# Designing an antibody against a DUF1811 protein

The target is a DUF1811 domain-containing protein from Bacillales, possibly just one domain of it. Its binding site combines a helical surface with several loops.

Target sequence: MRYSDMNEIELVKETERLRREAKRKVNEGKFHEVNVLEQKYYFAKSYLMNPEDIEPGTVYHVHGEAGIFKVNFVRGVMAWGYVNNQHPEVAFPIGRLYRPDWSDKGDCNE

Starting antibody Fv: VH: EVQLQQSGPELVKPGASVKVSCKASGYNFTDSDFYWVKQSHGKSLEWIGYIRLADLKTSYNQKFKGKATLTVDKSSSTAFMHLNSLTSEDSAVYYCARLVVYAGIVEEYWGQGTSVTVSS VL: DIVLTQSPASLAVSLGQRATISCKASQSLKKKKKNYLNWYQQKPGQPPKLLIYAASILMSAIPARFSGSGSGTDFTLNIHPVQEEDAATYYCQQFYKTPWTFGGGTKLEIK

Co-folded model of the target and the binder:
Amino acid sequence: MRYSDMNEIELVKETERLRREAKRKVNEGKFHEVNVLEQKYYFAKSYLMNPEDIEPGTVYHVHGEAGIFKVNFVRGVMAWGYVNNQHPEVAFPIGRLYRPDWSDKGDCNE
Amino acid sequence: EVQLQQSGPELVKPGASVKVSCKASGYNFTDSDFYWVKQSHGKSLEWIGYIRLADLKTSYNQKFKGKATLTVDKSSSTAFMHLNSLTSEDSAVYYCARLVVYAGIVEEYWGQGTSVTVSS
Amino acid sequence: DIVLTQSPASLAVSLGQRATISCKASQSLKKKKKNYLNWYQQKPGQPPKLLIYAASILMSAIPARFSGSGSGTDFTLNIHPVQEEDAATYYCQQFYKTPWTFGGGTKLEIK
């Protein structure tokens, strides 16, 4: 089932499953598998978020990326913008965005 | 296994400098920060500052601005804290810590501590 | 700077009983729905260990007998049932704004 077809209960269960699996792979030292689980986690999380909470014109950091990302617009669960003010315009799932201050870092919900 | 290994104890004279290293092993978390904490004998913890791995941005406690300089060598996964112009008030145990985020999980790892003793 | 005041400074608790440690902040540590207050355990000769993130989130591998509660300026760490291995000093720490600051610590002893 695609994440876009899931309801909130199903998405919450999937994010919890992905967190548990990522934790297990880290504990087992299977680090090459963690990146895929992270990408799935942030994508599923994007469907649990309100896209209006992402502010166009605002600078964000992106989980797993270097640099800063300035949002031009949000379409569906994807935020479009520029990394380090450089072409081309790129998109990230909104669940990968966080603000560059310390108060917004981390999401340990079970 | 994720671990932080700090460099060994330092005994130095007043006015000298010291560079403490903190080597991370295990998963290469791109969403991580290194930060440093000072603990004087029998006292509470003082935050020195952090360096954010994503953009190498630093932030310092004003008390340590000019005293401490934080850097990272990404190729060796090692964070460094340079302390200059040491006085007896700088004698303490210094800890590095790494705050990581992966798949929405927040974890924090600590080094074993580095004792710095400034002889008077 | 945000001042964190812990109470009590020390306490002795019988094995199996409840330990309650308070942390009061000089200003609110709440932004939106998140409280920016952590709890640490430190045993002699060891680095601090993060127990509770953001007031109430139990860190992985930390036993369920640890719990955190509170909001705004008043926060509590509870340990129930207390075990021998819980003898340590406990610190609260705010990450609401820089400089990050720690409380003065609470030493827990087992009677």
């Amino acid at each position: 089932m695609r994440y876009s077809d899931m309801n909130e209960i199903e998405l919450v269960k999937e994010t919890e499953r992905l967190r548990r699996e990522a934790k297990r792979k880290v504990n087992e030292g299977k680090f090459h598998e963690v990146n895929v689980l992270e990408q799935k986690y942030y994508f599923a999380k994007s469907y649990l978020m309100n896209p209006e909470d992402i502010e166009p014109g605002t600078v964000y950091h992106v989980h797993g990326e270097a640099g800063i990302f300035k949002v031009n617009f949000v379409r569906g669960v994807m935020a479009w913008g520029y990394v380090n003010n450089q072409h081309p315009e790129v998109a990230f799932p909104i669940g990968r965005l966080y603000r560059p201050d310390w108060s917004d870092k981390g999401d340990c919900n079970e | 296994e994720v671990q932080l290994q700090q460099s060994g104890p330092e005994l130095v004279k007043p006015g000298a400098s010291v560079k403490v290293s903190c080597k991370a092993s295990g998963y290469n978390f791109t969403d991580s920060d290194f930060y440093w904490v000072k603990q004087s004998h029998g006292k509470s913890l003082e935050w020195i500052g952090y360096i954010r791995l994503a953009d190498l941005k630093t932030s310092y406690n004003q008390k340590f601005k000019g005293k401490a300089t934080l850097t990272v060598d990404k190729s060796s996964s090692t964070a460094f804290m340079h302390l200059n112009s040491l006085t007896s008030e700088d004698s303490a145990v210094y800890y590095c810590a790494r705050l990581v985020v992966y798949a929405g999980i927040v974890e924090e790892y600590w080094g074993q501590g580095t004792s710095v003793t400034v002889s008077s | 700077d945000i001042v964190l005041t812990q109470s009590p400074a020390s306490l002795a608790v019988s094995l199996g009983q409840r330990a309650t440690i308070s942390c009061k902040a000089s200003q609110s540590l709440k932004k939106k729905k998140k409280n920016y207050l952590n709890w640490y355990q430190q045993k002699p000769g060891q680095p601090p260990k993060l127990l509770i993130y953001a007031a109430s989130i139990l860190m992985s591998a930390i036993p369920a007998r640890f719990s955190g509660s509170g909001s705004g300026t008043d926060f509590t760490l509870n340990i129930h049932p207390v075990q021998e291995e819980d003898a340590a000093t406990y610190y609260c720490q705010q990450f609401y704004k820089t400089p990050w600051t720690f409380g003065g610590g609470t030493k827990l002893e087992i009677k």

The structures here are computed, so every effect on binding is a prediction rather than a measurement. HC and LC mark the antibody's heavy and light chains, each numbered sequentially; residues without either prefix belong to the target. Each design mutates the working design, the best so far, and replaces it only by outranking it.

## HC Y102M/LC I57Y

Is binding predicted to be lost with HC Y102M/LC I57Y? Yes, it declines sharply. HC Tyr102, in CDR-H3, lay against helical Ala22, Lys23, Val26 and Glu38, while LC Ile57, in CDR-L2, touched Cys108. Flexible methionine may fill the ring's place poorly, but no reliable pose emerges to check.

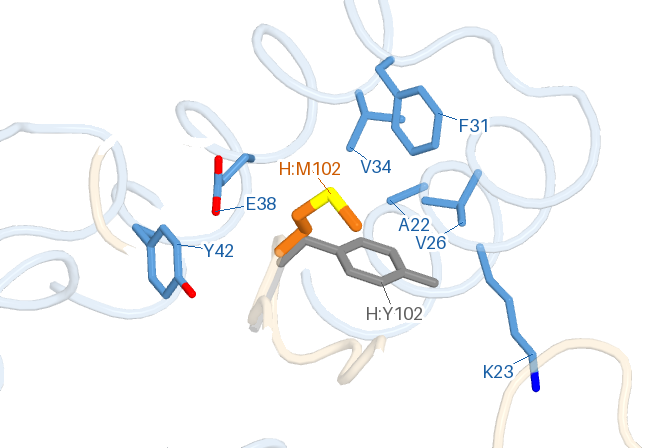
HC Y102M beside Ala22, Lys23, Val26 and Glu38, with old side chains gray, new ones orange and target residues blue. Each close-up shows one of several predicted models, with close polar atoms joined by dashes; only those that persist from model to model count as bonds in the text.

## HC Y27T/Y102G

Is HC Y27T/Y102G likely to make the antibody stickier? No, likely far less sticky. HC Tyr27, in CDR-H1, covered Phe31 and Val34 and hydrogen-bonded to Glu38. Removing both rings plausibly strips away much of the packing, and the model cannot place the antibody confidently.

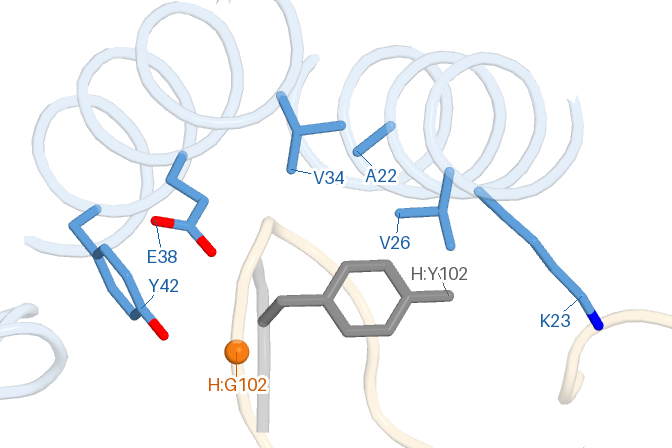
HC Y102G near Ala22, Lys23, Val26 and Glu38.

## HC D33N/Y50D/Y102F

Does HC D33N/Y50D/Y102F bind less well than the working design in the model? Yes, much less well. HC Phe102 keeps the tyrosine's packing partners. However, HC Asn33 (CDR-H1) only grazes Trp102 and HC Asp50 (CDR-H2) leaves it, where both predecessors packed against it. Uncovering this tryptophan may be the cost, though HC Asp31 also loses its bond to Gly64.

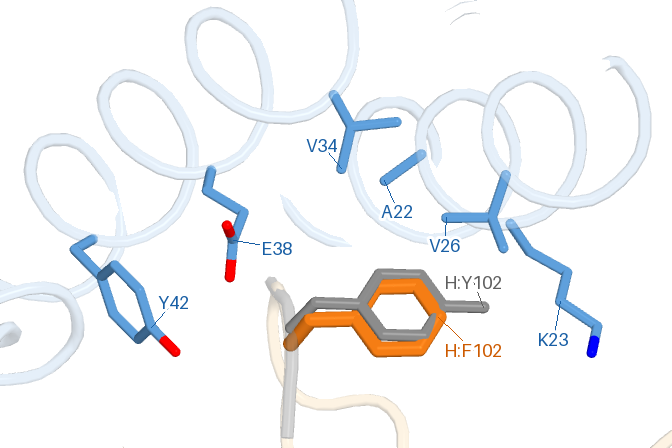
HC Y102F near Ala22, Lys23, Val26 and Glu38.

## HC R52T/A103F/LC K31S

Assume HC R52T/A103F/LC K31S were introduced. Is binding predicted to drop? Yes, steeply, with no dependable pose. HC Arg52 lay against His61 and Trp102, and LC Lys31 (CDR-L1) hydrogen-bonded to Ser103. HC Ala103 nestled against Glu38 and Tyr41, where phenylalanine may be too bulky.

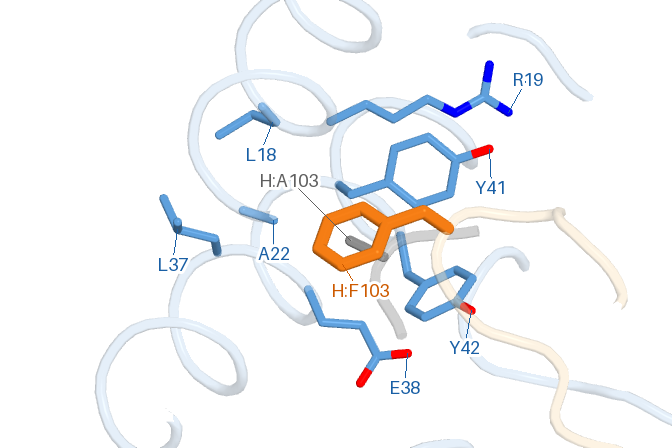
HC A103F near Arg19, Glu38, Tyr41 and Tyr42.

## HC G26Y/LC K31Y

Which way does predicted binding move with HC G26Y/LC K31Y? Upward, and this becomes the working design. HC Tyr26 packs against Phe31, which glycine only brushed. LC Tyr31 trades the Ser103 bond for packing along Lys105. The pose shifts, bringing HC Val2 onto Phe31 and taking HC Tyr27 off Val34 and Glu38. The added aromatic surface probably outweighs those losses.

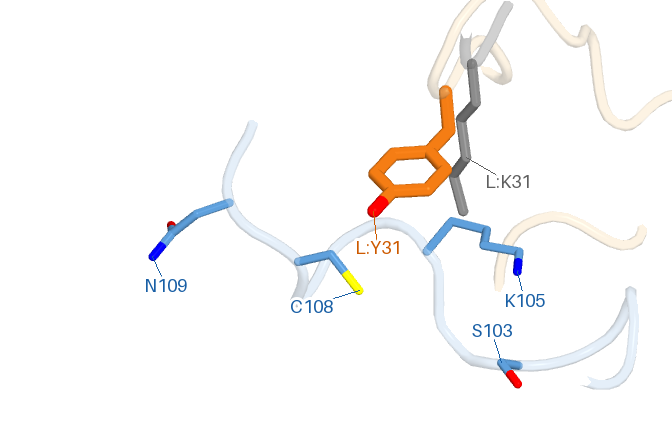
LC K31Y near Ser103 and Lys105.

## HC D31Y/A54Q/LC K97H

Is modelled binding lost with HC D31Y/A54Q/LC K97H? Yes, it declines. HC Gln54 keeps alanine's backbone bond to Gly67 and adds bonds to Val62, Glu65 and Tyr98. But HC Tyr31 abandons aspartate's bonds to His63 and Gly64, and LC His97 (CDR-L3) loses lysine's contact with Asp104. The gains apparently fail to compensate.

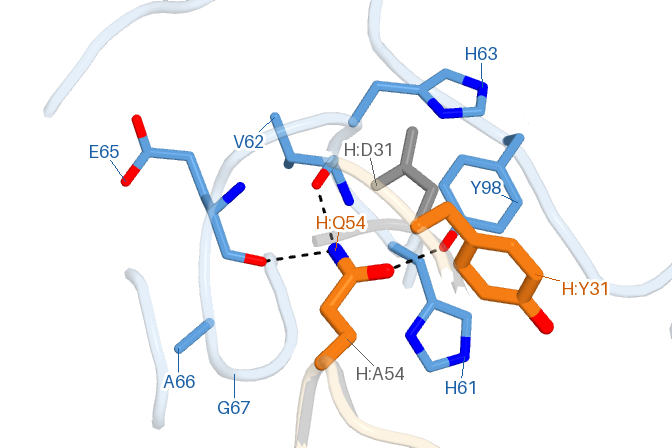
HC A54Q and D31Y near His61, His63, Glu65 and Tyr98.

## HC R52M/I105R/LC Y31D

Is HC R52M/I105R/LC Y31D likely to make the antibody stickier? No, likely much less sticky, and its placement is uncertain. HC Arg52 rested on Pro100 and LC Tyr31 on Lys105. HC Ile105 lay against Arg19 and Lys23, whose positive charges could repel an arginine.

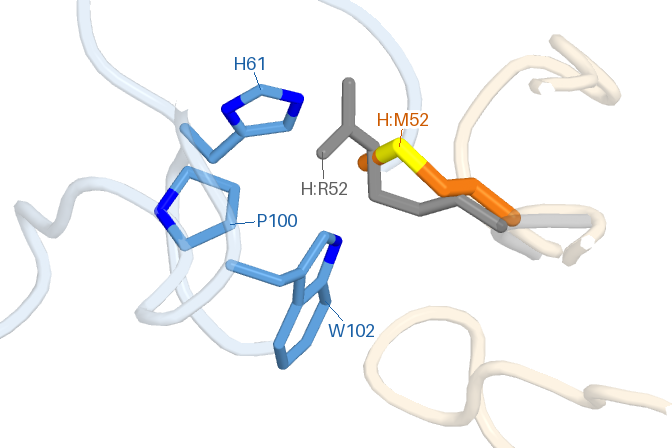
HC R52M, overlaid on the earlier pose, near His61, Pro100 and Trp102.

## HC F29E/D31N/LC Y31S

Is HC F29E/D31N/LC Y31S expected to bind less well than the working design? Yes, less well. HC Glu29 loses phenylalanine's contact with Val26 and Phe31, a greasy patch ill suited to charge. LC Ser31 lets go of Lys105, and HC Asn31 bonds to the Val62 and Glu65 backbone instead of His63 and Gly64.

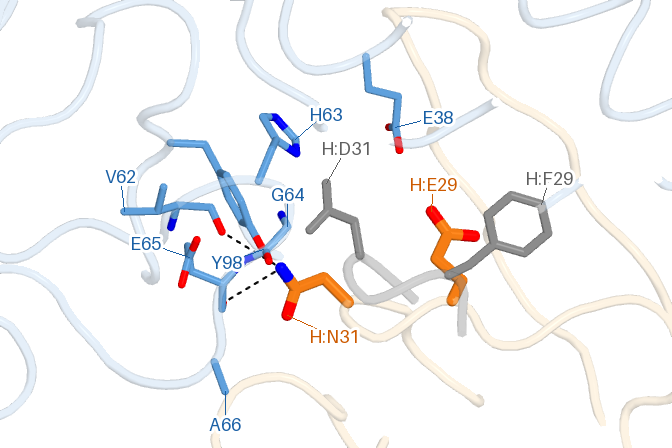
HC D31N and F29E, with Val62, His63, Gly64 and Glu65.

## HC D31N/LC Y96E

Assume HC D31N/LC Y96E were introduced. Is binding predicted to drop? Yes, it falls. HC Asn31 removes a negative charge near Glu38 but keeps only packing against His63. LC Glu96, despite its complementary charge, loses tyrosine's packing and backbone bond with Lys105. Either loss could matter.

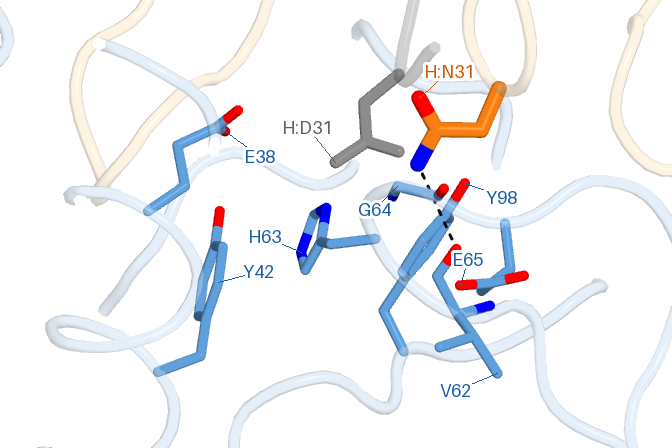
HC D31N near Glu38, His63 and Gly64.

## HC F29L/LC Y53F/F95Y

For HC F29L/LC Y53F/F95Y, which way does computed binding change? Downward. HC Leu29, though hydrophobic, does not hold Val26 and Phe31. In the framework, LC Phe53 lacks the hydroxyl that bonded to Asp101. LC position 95 makes only glancing contact with either ring, so the other mutations are likelier causes.

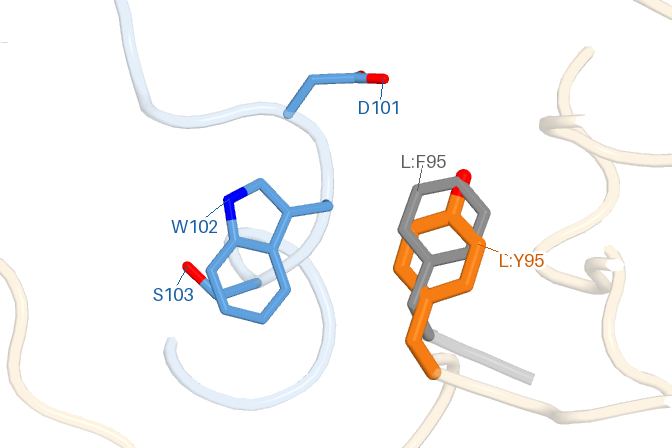
LC F95Y near Asp101, Trp102 and Ser103.

## HC T30L/Y102G/G104Y

Is binding predicted to be lost with HC T30L/Y102G/G104Y? Yes, it falls heavily, leaving no trustworthy pose. HC Thr30 touched Gly64, and the HC Gly104 backbone bonded to Tyr42. A ring at HC position 104 evidently does not make up for the other changes, which include removing the HC Tyr102 ring.

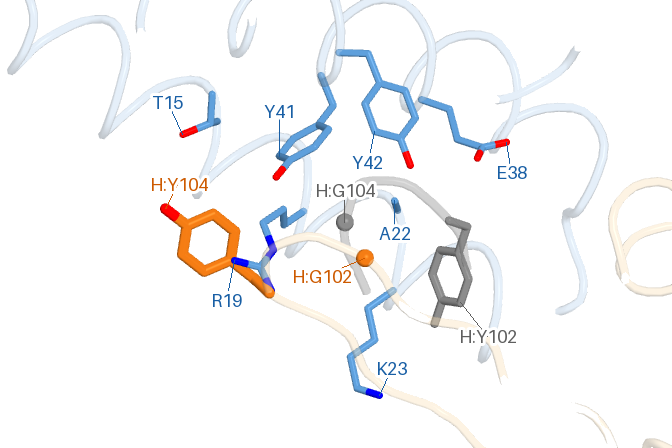
HC Y102G and G104Y, overlaid on the earlier pose, near Lys23, Tyr41 and Tyr42.

## HC D31E/R52K/G104A

Is HC D31E/R52K/G104A likely to make the antibody stickier? No, likely less sticky. HC Ala104 adds packing against Tyr41 and a backbone bond to Arg19. However, HC Glu31 keeps His63 but loses Gly64, and HC Lys52 lacks arginine's contact with Pro100. Preserving charge alone seems insufficient.

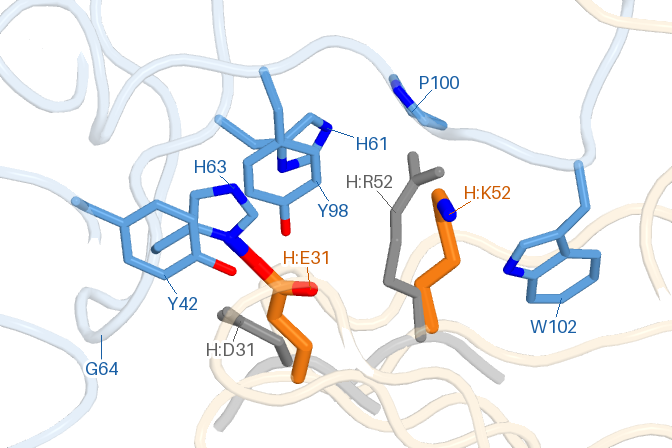
HC D31E and R52K near His63, Gly64, Tyr98 and Pro100.

## HC F29M/A54F/LC Y36E

Does HC F29M/A54F/LC Y36E bind less well than the working design in the model? Yes, far less well. LC Glu36 replaces packing on Lys105 with a salt bridge, but the pose shifts. HC Phe54 touches His61 while losing the Gly67 backbone bond. HC Met29, like glutamate and leucine, leaves Val26 and Phe31, suggesting that this position needs its ring.

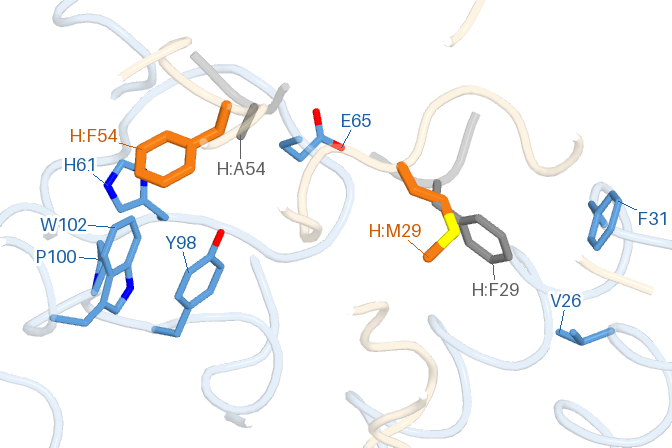
HC A54F and F29M near Val26, Phe31 and His61.

## HC Y102D/LC Y53N/F95Y

Assume HC Y102D/LC Y53N/F95Y were introduced. Is binding predicted to drop? Yes, severely, and no pose is convincing. HC Asp102 would put a negative charge near Glu38 where a ring packed, and LC Asn53 may be too short to reach Asp101.

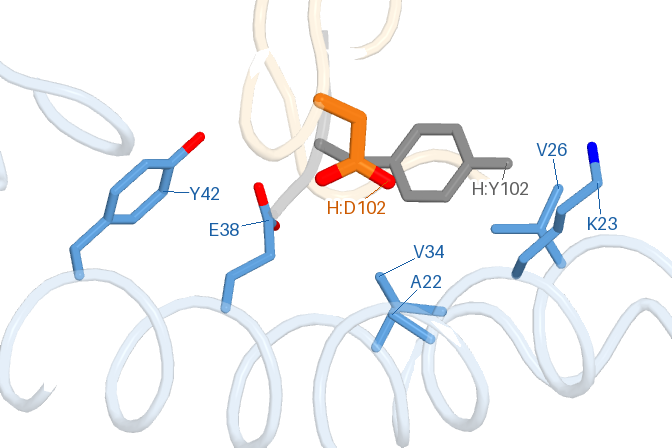
HC Y102D, overlaid on the earlier pose, near Lys23, Val26 and Glu38.

## HC T30I/LC Y36I/S60R

Which way does predicted binding move with HC T30I/LC Y36I/S60R? Far downward, in a different pose. HC Ile30 loses Gly64, LC Ile36 moves from Lys105 to Trp102, and LC Arg60 pairs with Glu8 where serine bonded to Lys23. Arginine may be unwelcome beside that lysine, but the rearrangement obscures the cause.

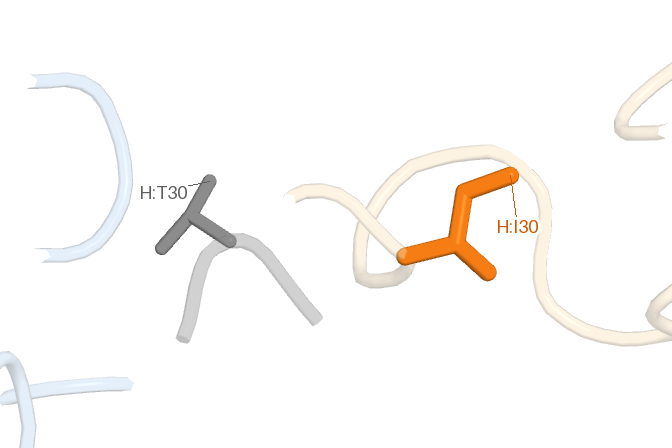
HC T30I, with the old binder overlaid on the new pose and no target residue close enough to draw.

## HC Y26G/D33M/G104D

Is modelled binding lost with HC Y26G/D33M/G104D? No, it is gained, and all three mutations carry forward. HC Asp104 keeps the Tyr42 backbone bond, adds one to Arg19, packs and hydrogen-bonds with Tyr41, and forms a salt bridge with Lys45. Alanine offered some of this, but not the side-chain bonds, which plausibly drive the gain. Meanwhile HC Gly26 gives up most contact with Phe31, and HC Met33 packs against Trp102 without aspartate's hydrogen bond.

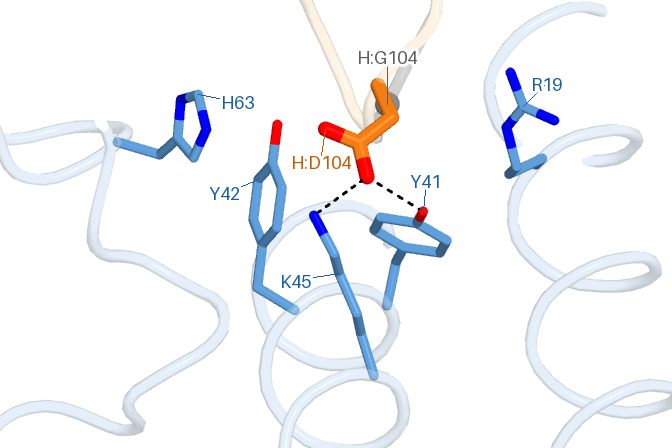
HC G104D near Arg19, Tyr41, Tyr42 and Lys45.

## HC G26Y/D31S/M33A

Is HC G26Y/D31S/M33A likely to make the antibody stickier? Yes, likely stickier, so it becomes the working design. HC Tyr26 regains Phe31. HC Ser31 loses the Gly64 bond but removes the charge near Glu38 and, unlike asparagine, hydrogen-bonds to both His63 and Tyr98. HC Ala33 still touches Trp102, and its smaller size may be what lets HC Tyr50 pack there too.

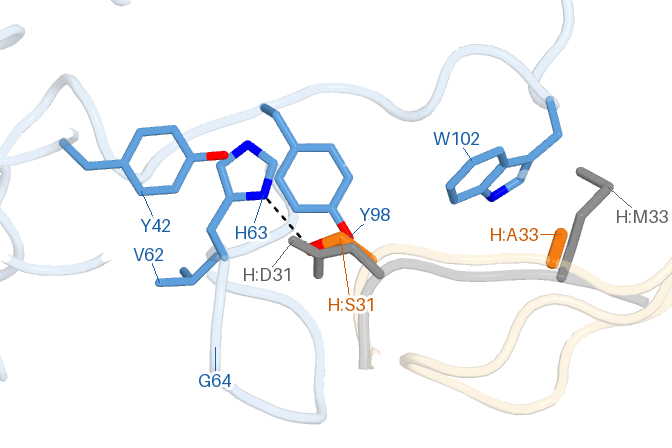
HC D31S and M33A near His63, Tyr98 and Trp102.

## What this target wants

That design is the best overall, with a confidently modelled interface and predicted binding far better than the start. It carries HC G26Y/D31S/D33A/G104D/LC K31Y.

Final sequence: VH: EVQLQQSGPELVKPGASVKVSCKASYYNFTSSAFYWVKQSHGKSLEWIGYIRLADLKTSYNQKFKGKATLTVDKSSSTAFMHLNSLTSEDSAVYYCARLVVYADIVEEYWGQGTSVTVSS VL: DIVLTQSPASLAVSLGQRATISCKASQSLKYKKKNYLNWYQQKPGQPPKLLIYAASILMSAIPARFSGSGSGTDFTLNIHPVQEEDAATYYCQQFYKTPWTFGGGTKLEIK

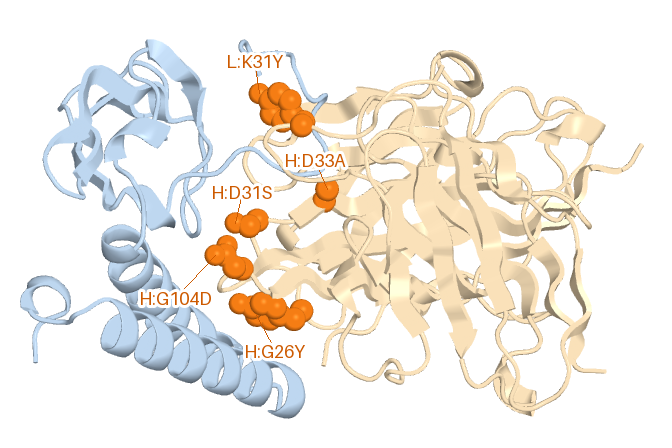
The final complex, with the target pale blue, the binder pale orange and side chains changed from the start as orange spheres.

Mutations always came in groups, so individual preferences are inferences. On the helices, the predictions favor HC Tyr102 against Ala22, Lys23 and Val26, small HC Ala103, HC Asp104 facing Tyr41 and Lys45, and hydrophobic HC Ile105. They also favor rings at HC positions 26 and 29 around Phe31.

On the loops, they favor a small hydrogen-bonding HC Ser31 by His63, and HC Ala33, Tyr50 and Arg52 around Trp102. LC tyrosines 31, 36 and 96 pack along Lys105, and the LC Tyr53 hydroxyl meets Asp101.

The predictions argue against replacing HC Tyr102, Phe29 or Arg52, even conservatively, against adding positive charge beside Arg19 and Lys23, and against trading the aromatic packing on Lys105 for acidic side chains.